# A nanobody against the helical face of YcgZ

A leucine one residue from the end of the target chain is the most distinctive feature of this site, a hydrophobic side chain around which the nanobody gathers aromatic rings. The target is YcgZ, a two-component-system connector protein from Erwiniaceae. All structures and binding effects described here are computed, and none has been measured.

Target sequence: MRNNTAGNPEAVNSSVTRLIMTSTPTQQETLGEIVVEILSAGKTLNRKSLCMSLLARADRASSAEVEQHYQKLIGLLLR

Starting nanobody: EVQLVESGGGLVQAGGSLRLSCVASGITISRDIMAWYRQPPGNERDWVATINLDLSGYADSVKGRFTVSRDNAKNTLYLQMNSLEPEDTATYYCWDAENDIWGQGTLVTVSS

Computed backbone of the complex, before any changes:
């Protein structure tokens, strides 16, 4: 279920929110999610585990925009 | 001795294709995160592509034109470069992230 409930904040359509209407999470939000996921799974947090998570997310990305978000994070991680 | 050796670079016309190879010796790369980087003349080294197992990632500038792959039986990493542009001119390096080992590089020159 993509959009839930009428009037949810995800439907905000101000000119400021145009950047987030089909919003991709920030790099900080994505990395935070991945770190919590890795630590909660009892895995070692390092460049390899972060890269593996990013690659897997890029592979299952729902759109080209979301895939590009993960590809940019991979580039940042491996710079 | 542990080393990565790139080959397959050369001079190619814009729109052309090249396949780079990176042969590993002294280590087995089949389970390693491997990457290709490139250093354009007079510029910093830039990330190009990464592979781990059957998953791969690409810089925006090469997505759709370049394909990274690996032949584990040959302990070799490949970069297939299609639709080459003059901006792709660079020395290309392979990197094993697990062992932090770089190859010596192979020069690709794309003429317009």

That leucine is target Leu78, surrounded at the start by binder Tyr37, Trp47, Thr50 and Trp95. Binder Leu55 rests against target Leu55, Ala56 and Asp59, while binder Ile33 meets target Lys48 and Cys51. Salt bridges join binder Asp60, Lys63 and Glu98 to target Lys72, Glu67 and Lys48, respectively.

## 1. G57M

G57M ranks far worse than the starting design. Binder Gly57, in CDR2, lies close to target Leu55 and Gln71 but makes little contact with either. With methionine there, the nanobody cannot be placed reliably on the target. Glycine may be allowing a close approach that a long side chain obstructs.

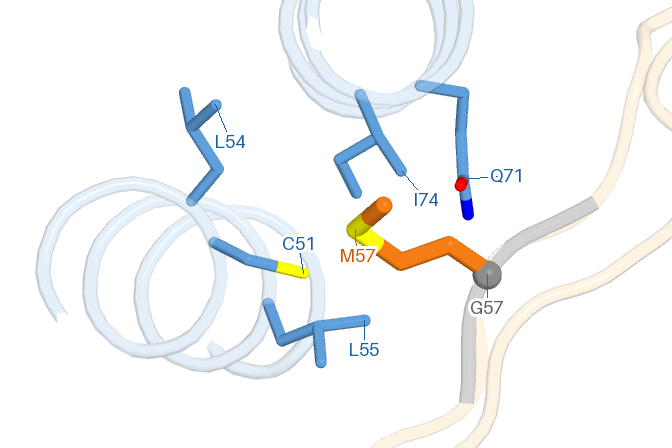
G57M laid onto the earlier pose, with the old residue gray, the new side chain orange, and target Cys51, Leu54, Leu55, Gln71 and Ile74 blue. Dashes in these pictures mark polar contacts in a single prediction; the text counts only contacts that most of the models share.

## 2. L55W

L55W is predicted to weaken binding greatly. The binder's leucine fits against target Leu55, Ala56 and Asp59, whereas the tryptophan mutant has no dependable bound structure. A broad, rigid indole is probably too large for a helical surface that accommodates a branched aliphatic group.

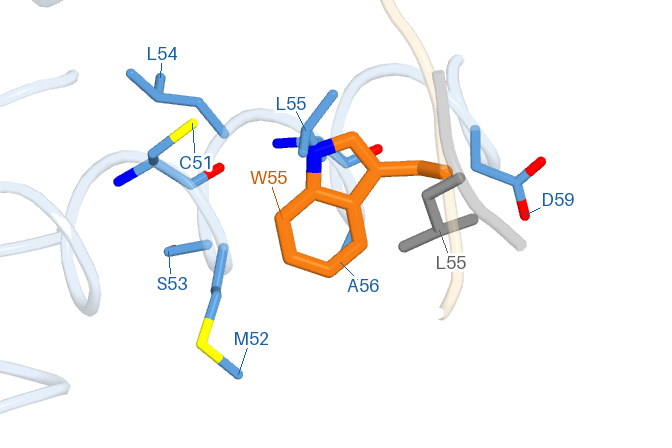
L55W laid onto the earlier pose, near target Met52, Leu55, Ala56 and Asp59.

## 3. G57R

Predicted affinity falls steeply with G57R. The glycine's light contact with target Leu55 and Gln71 gives way to a complex of uncertain geometry. Charged arginine fares like nonpolar methionine, which points to size as the shared difficulty.

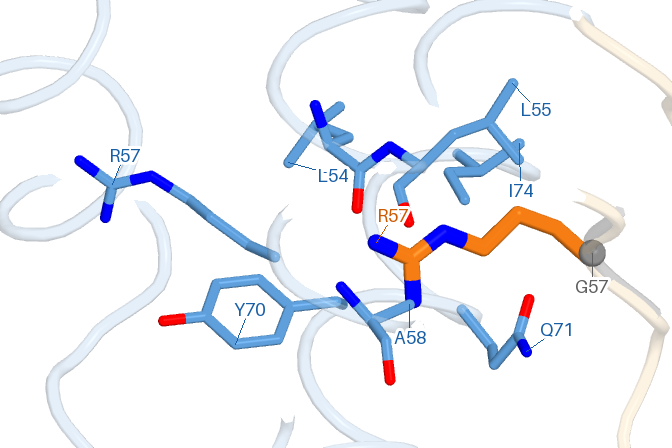
G57R laid onto the earlier pose, near target Leu55, Ala58, Tyr70 and Gln71.

## 4. Y58N

With Y58N, the modelled interaction gets weaker. Binder residue 58 hydrogen-bonds to target Gln71 through its backbone, and the bond survives the mutation, so the contacts do not explain the loss. The tyrosine ring may help support the binder's own structure.

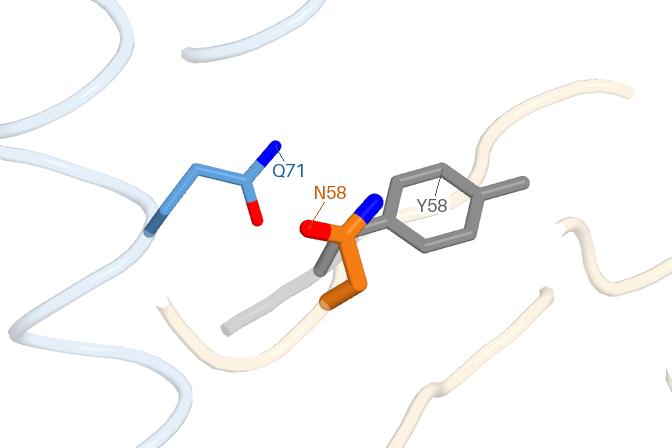
Y58N beside target Gln71.

## 5. G57Q

The G57Q mutant ranks far worse than the start. Glutamine could in principle hydrogen-bond to target Gln71, which the glycine only brushes, but no convincing complex emerges. A neutral polar group seems to fit here no better than a charged or hydrophobic one.

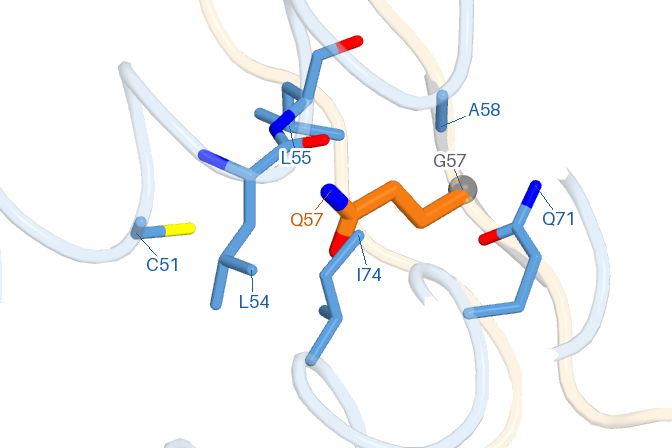
G57Q laid onto the earlier pose, near target Leu54, Leu55, Gln71 and Ile74.

## 6. G57N

G57N is also predicted to weaken binding sharply. Asparagine is shorter than glutamine, yet putting it beside target Leu55 and Gln71 again leaves the binding arrangement unresolved. Either space is very tight or the loop needs a backbone conformation that favors glycine. The starting nanobody remains the best design so far.

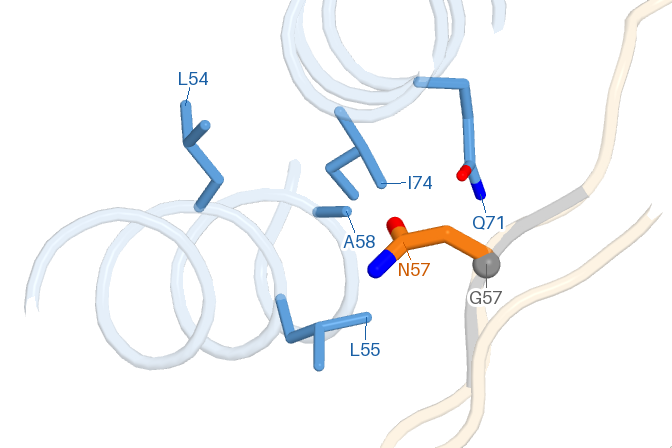
G57N laid onto the earlier pose, near target Leu55, Ala58, Gln71 and Ile74.

## 7. N52D + S56L

N52D + S56L leaves predicted affinity about the same. Binder residue 52 only grazes target Met52 and Leu55, whether it is asparagine or aspartate. Binder residue 56 stays similarly loose against target Leu55 and Gln71. Neither new side chain appears to find a partner, and the pair is not kept.

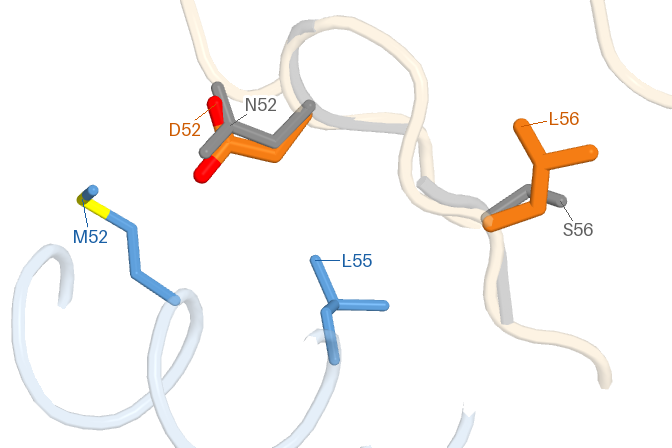
N52D + S56L with target Met52 and Leu55.

## 8. N52L

N52L ranks better and becomes the best design so far. Where asparagine hardly reaches target Met52 and Leu55, leucine settles against target Lys48, Cys51 and Met52. The sulfur-containing side chains and the lysine's hydrocarbon stem offer a largely nonpolar surface, which plausibly suits leucine better than asparagine or aspartate.

Nearby contacts may share in the gain. The backbone of binder Arg31 now hydrogen-bonds to target Lys48, and binder Leu53 leans on target Met52.

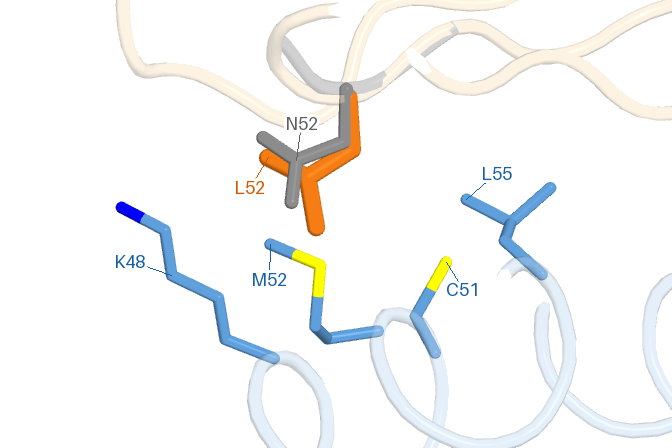
N52L, with the old binder laid onto the new pose, beside target Lys48, Cys51, Met52 and Leu55.

## 9. I33A + G57D

The modelled interaction gets much weaker with I33A + G57D. In the best design so far, binder Ile33 touches target Lys48, Cys51 and Leu78, and binder Gly57 skirts target Leu55 and Gln71. The mutant yields no trustworthy pose. Earlier replacements of Gly57 suggest that G57D could be enough to cause this, but the two effects cannot be separated.

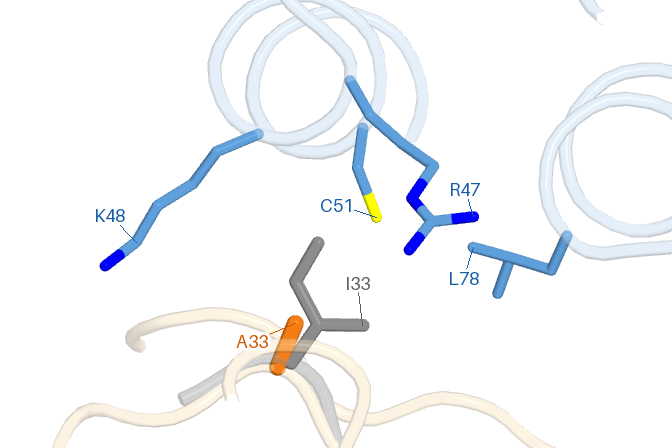
I33A laid onto the earlier pose, with target Arg47, Lys48, Cys51 and Leu78.

## 10. T50H + G57M

T50H + G57M ranks far worse than the best design so far. Binder Thr50 lies against target Leu78 beforehand, and afterward the nanobody's position is too uncertain to assign contacts. Since G57M alone has a similar effect on the starting design, this mutant says little about histidine at position 50.

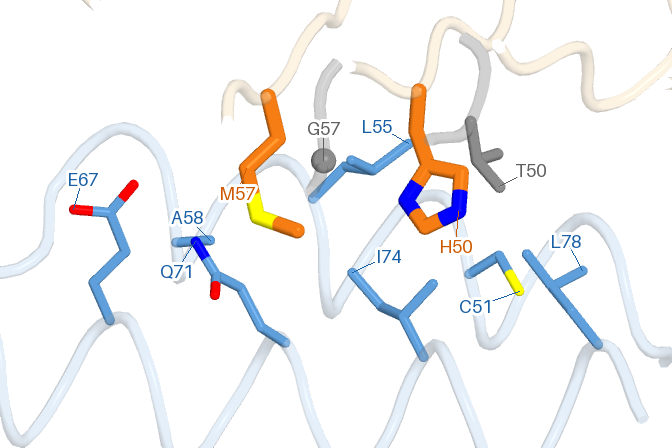
T50H + G57M with target Cys51, Leu55, Gln71, Ile74 and Leu78.

## 11. W95Y + E98D

Predicted affinity rises greatly with W95Y + E98D, and both CDR3 mutations are carried forward. In the design carrying N52L, binder Trp95 has only faint contact with target Arg47 and Leu78, as does binder Glu98 with target Lys48. The new Asp98 sits against Lys48 and forms a salt bridge with it. Binder Tyr95 merely brushes target Arg47, and binder Asp60 loses its packing against target Gln68.

The shorter acid may hold its charge at a better distance from the lysine. Removing the bulky indole may help too, so the gain belongs to the pair.

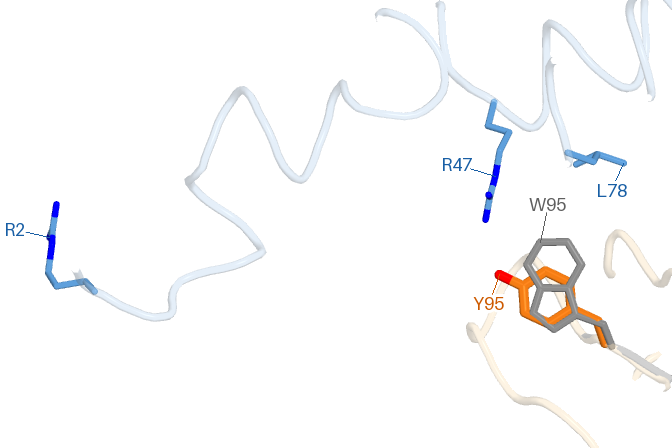
W95Y with target Arg2, Arg47 and Leu78.

## 12. I33A + L53A

I33A + L53A is predicted to weaken binding. Binder Ala33 keeps none of the isoleucine's steady contact with target Lys48, Cys51 and Leu78, and binder Ala53 scarcely reaches target Met52, which the leucine covers. The hydrogen bond from the backbone of binder Ala97 to target Arg47 also disappears. Lost hydrophobic packing is a likely cause, though each mutation's share is unknown.

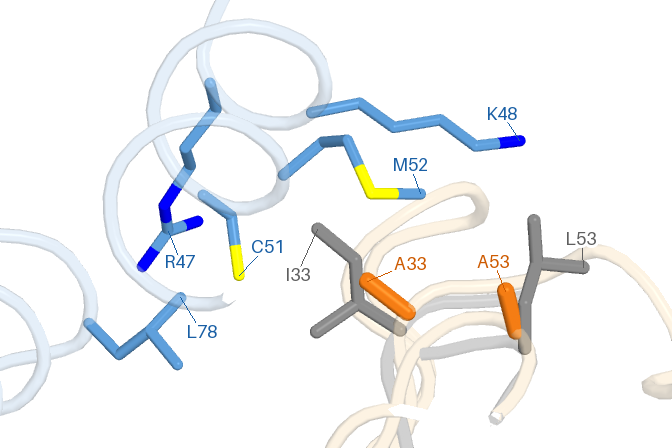
I33A + L53A with target Arg47, Lys48, Cys51, Met52 and Leu78.

## 13. T50W

With T50W, predicted affinity falls a long way. The binder's compact threonine fits beside target Leu78, while the mutant has no well-defined place on the target. Binder Tyr37 and Trp47 already flank that leucine, so another large ring probably overcrowds it.

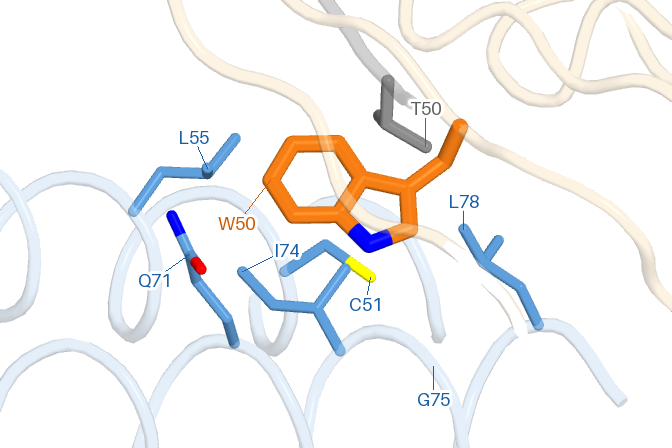
T50W with target Cys51, Leu55, Ile74, Gly75 and Leu78.

## 14. Y95E

Y95E ranks about level with the best design so far and is not adopted. The tyrosine has only marginal contact with target Arg47, and glutamate makes no lasting contact despite its complementary charge. The tyrosine ring thus seems dispensable in this design, suggesting that the gain in mutant 11 comes from Asp98, the removal of Trp95, or both.

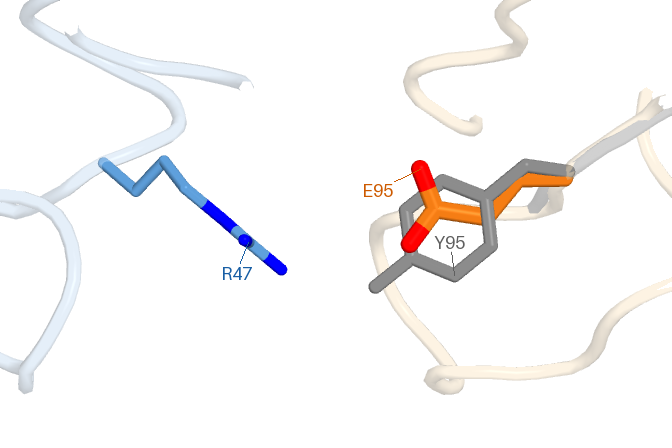
Y95E beside target Arg47.

## 15. I33L

The modelled interaction gets stronger with I33L, which is carried forward. Leucine retains the contacts with target Lys48 and Cys51 but gives up the one with target Leu78. Meanwhile, target Arg47 gains a hydrogen bond from binder Tyr95 and loses its bond to the backbone of binder Ala97. Because leucine and isoleucine are isomers, the benefit presumably comes from shape, perhaps through a small adjustment of the neighboring CDR3.

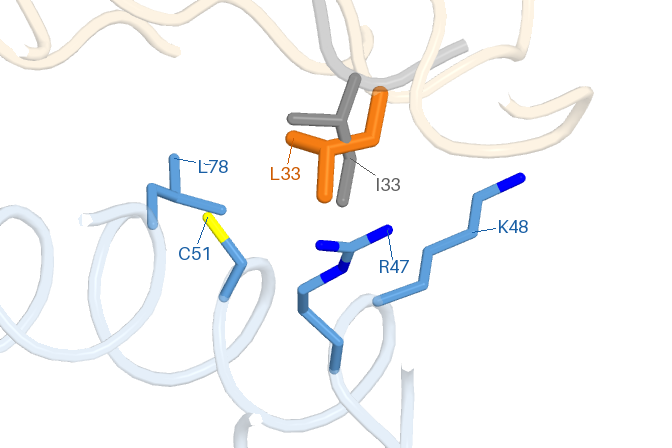
I33L with target Arg47, Lys48, Cys51 and Leu78.

## 16. L33W

Predicted affinity is essentially unchanged by L33W, so Leu33 stays. Tryptophan extends beyond target Lys48 and Cys51 to Arg47 and Leu78. In addition, binder Leu52 gains contact with target Leu55, and binder Leu55 with target Met52. However, the hydrogen bonds from binder Arg31 to target Lys48 and from binder Tyr95 to target Arg47 are lost. Broader packing and lost polar bonds may roughly cancel.

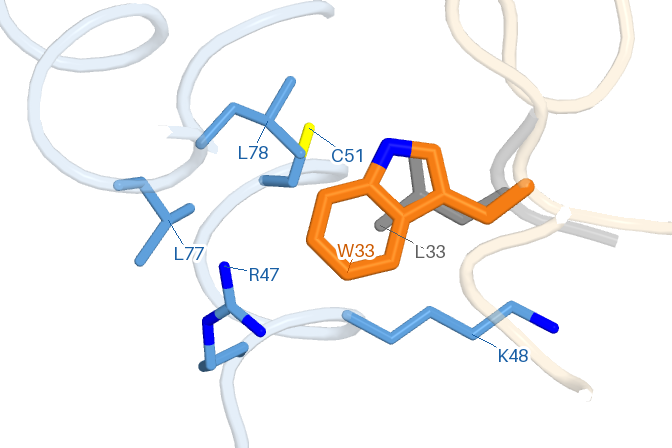
L33W with target Arg47, Lys48, Cys51, Leu77 and Leu78.

## 17. S56N

S56N ranks about the same as the best design so far and is not kept. Like serine, asparagine only skims target Leu55 and Gln71. Binder Asp60 regains its packing against target Gln68, with no evident benefit. Together with mutant 7, this suggests that the side chain at position 56 contributes little.

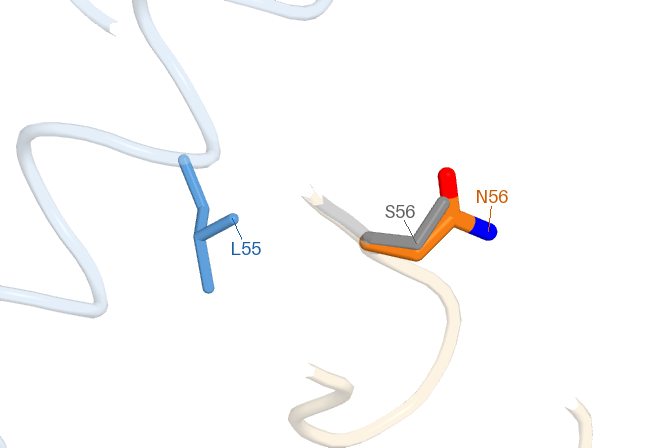
S56N beside target Leu55.

## The best design and what the target favors

The best design overall carries I33L + N52L + W95Y + E98D. It ranks far better than the start, and its interface is predicted with confidence.

Final sequence: EVQLVESGGGLVQAGGSLRLSCVASGITISRDLMAWYRQPPGNERDWVATILLDLSGYADSVKGRFTVSRDNAKNTLYLQMNSLEPEDTATYYCYDADNDIWGQGTLVTVSS

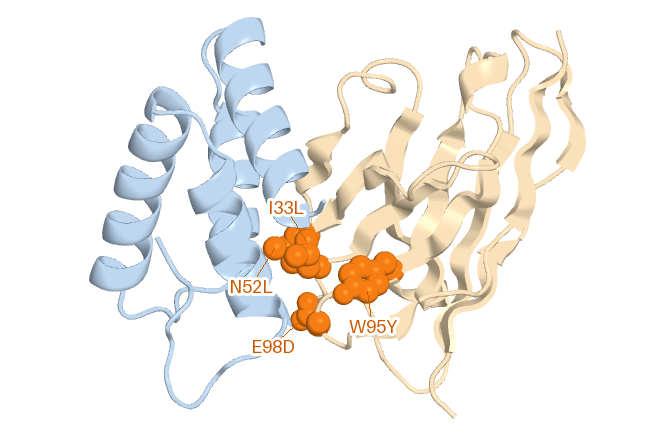
The whole final complex, with the target pale blue, the binder pale orange and the side chains that differ from the start as orange spheres.

The predictions favor a closely fitted hydrophobic center. Binder Tyr37, Trp47 and Thr50 surround target Leu78, with Tyr37 also hydrogen-bonding to its backbone and Trp47 covering target Ile74 and Gly75. Leucines at binder positions 33, 52, 53 and 55 line the target helix from Lys48 to Asp59. Leucine is preferred to asparagine at 52 and to isoleucine at 33, where tryptophan does about as well.

Around this center, the favored design makes matched polar contacts. Target Lys48 pairs with binder Asp98 and the backbone of binder Arg31. Binder Tyr95 bonds to target Arg47, although glutamate serves about equally at 95 in an earlier design. On the other side, binder Asp60, Lys63 and the Tyr58 backbone engage target Gln68, Glu67 and Gln71, respectively. The roles of binder Arg31, Tyr37, Trp47, Asp60 and Lys63 rest on modelled contacts alone, since no mutant alters them.

The predictions also favor keeping glycine at binder position 57 and tyrosine over asparagine at 58, while position 56 tolerates change. They argue against tryptophan at 50 or 55, and against trimming 33 and 53 together to alanine.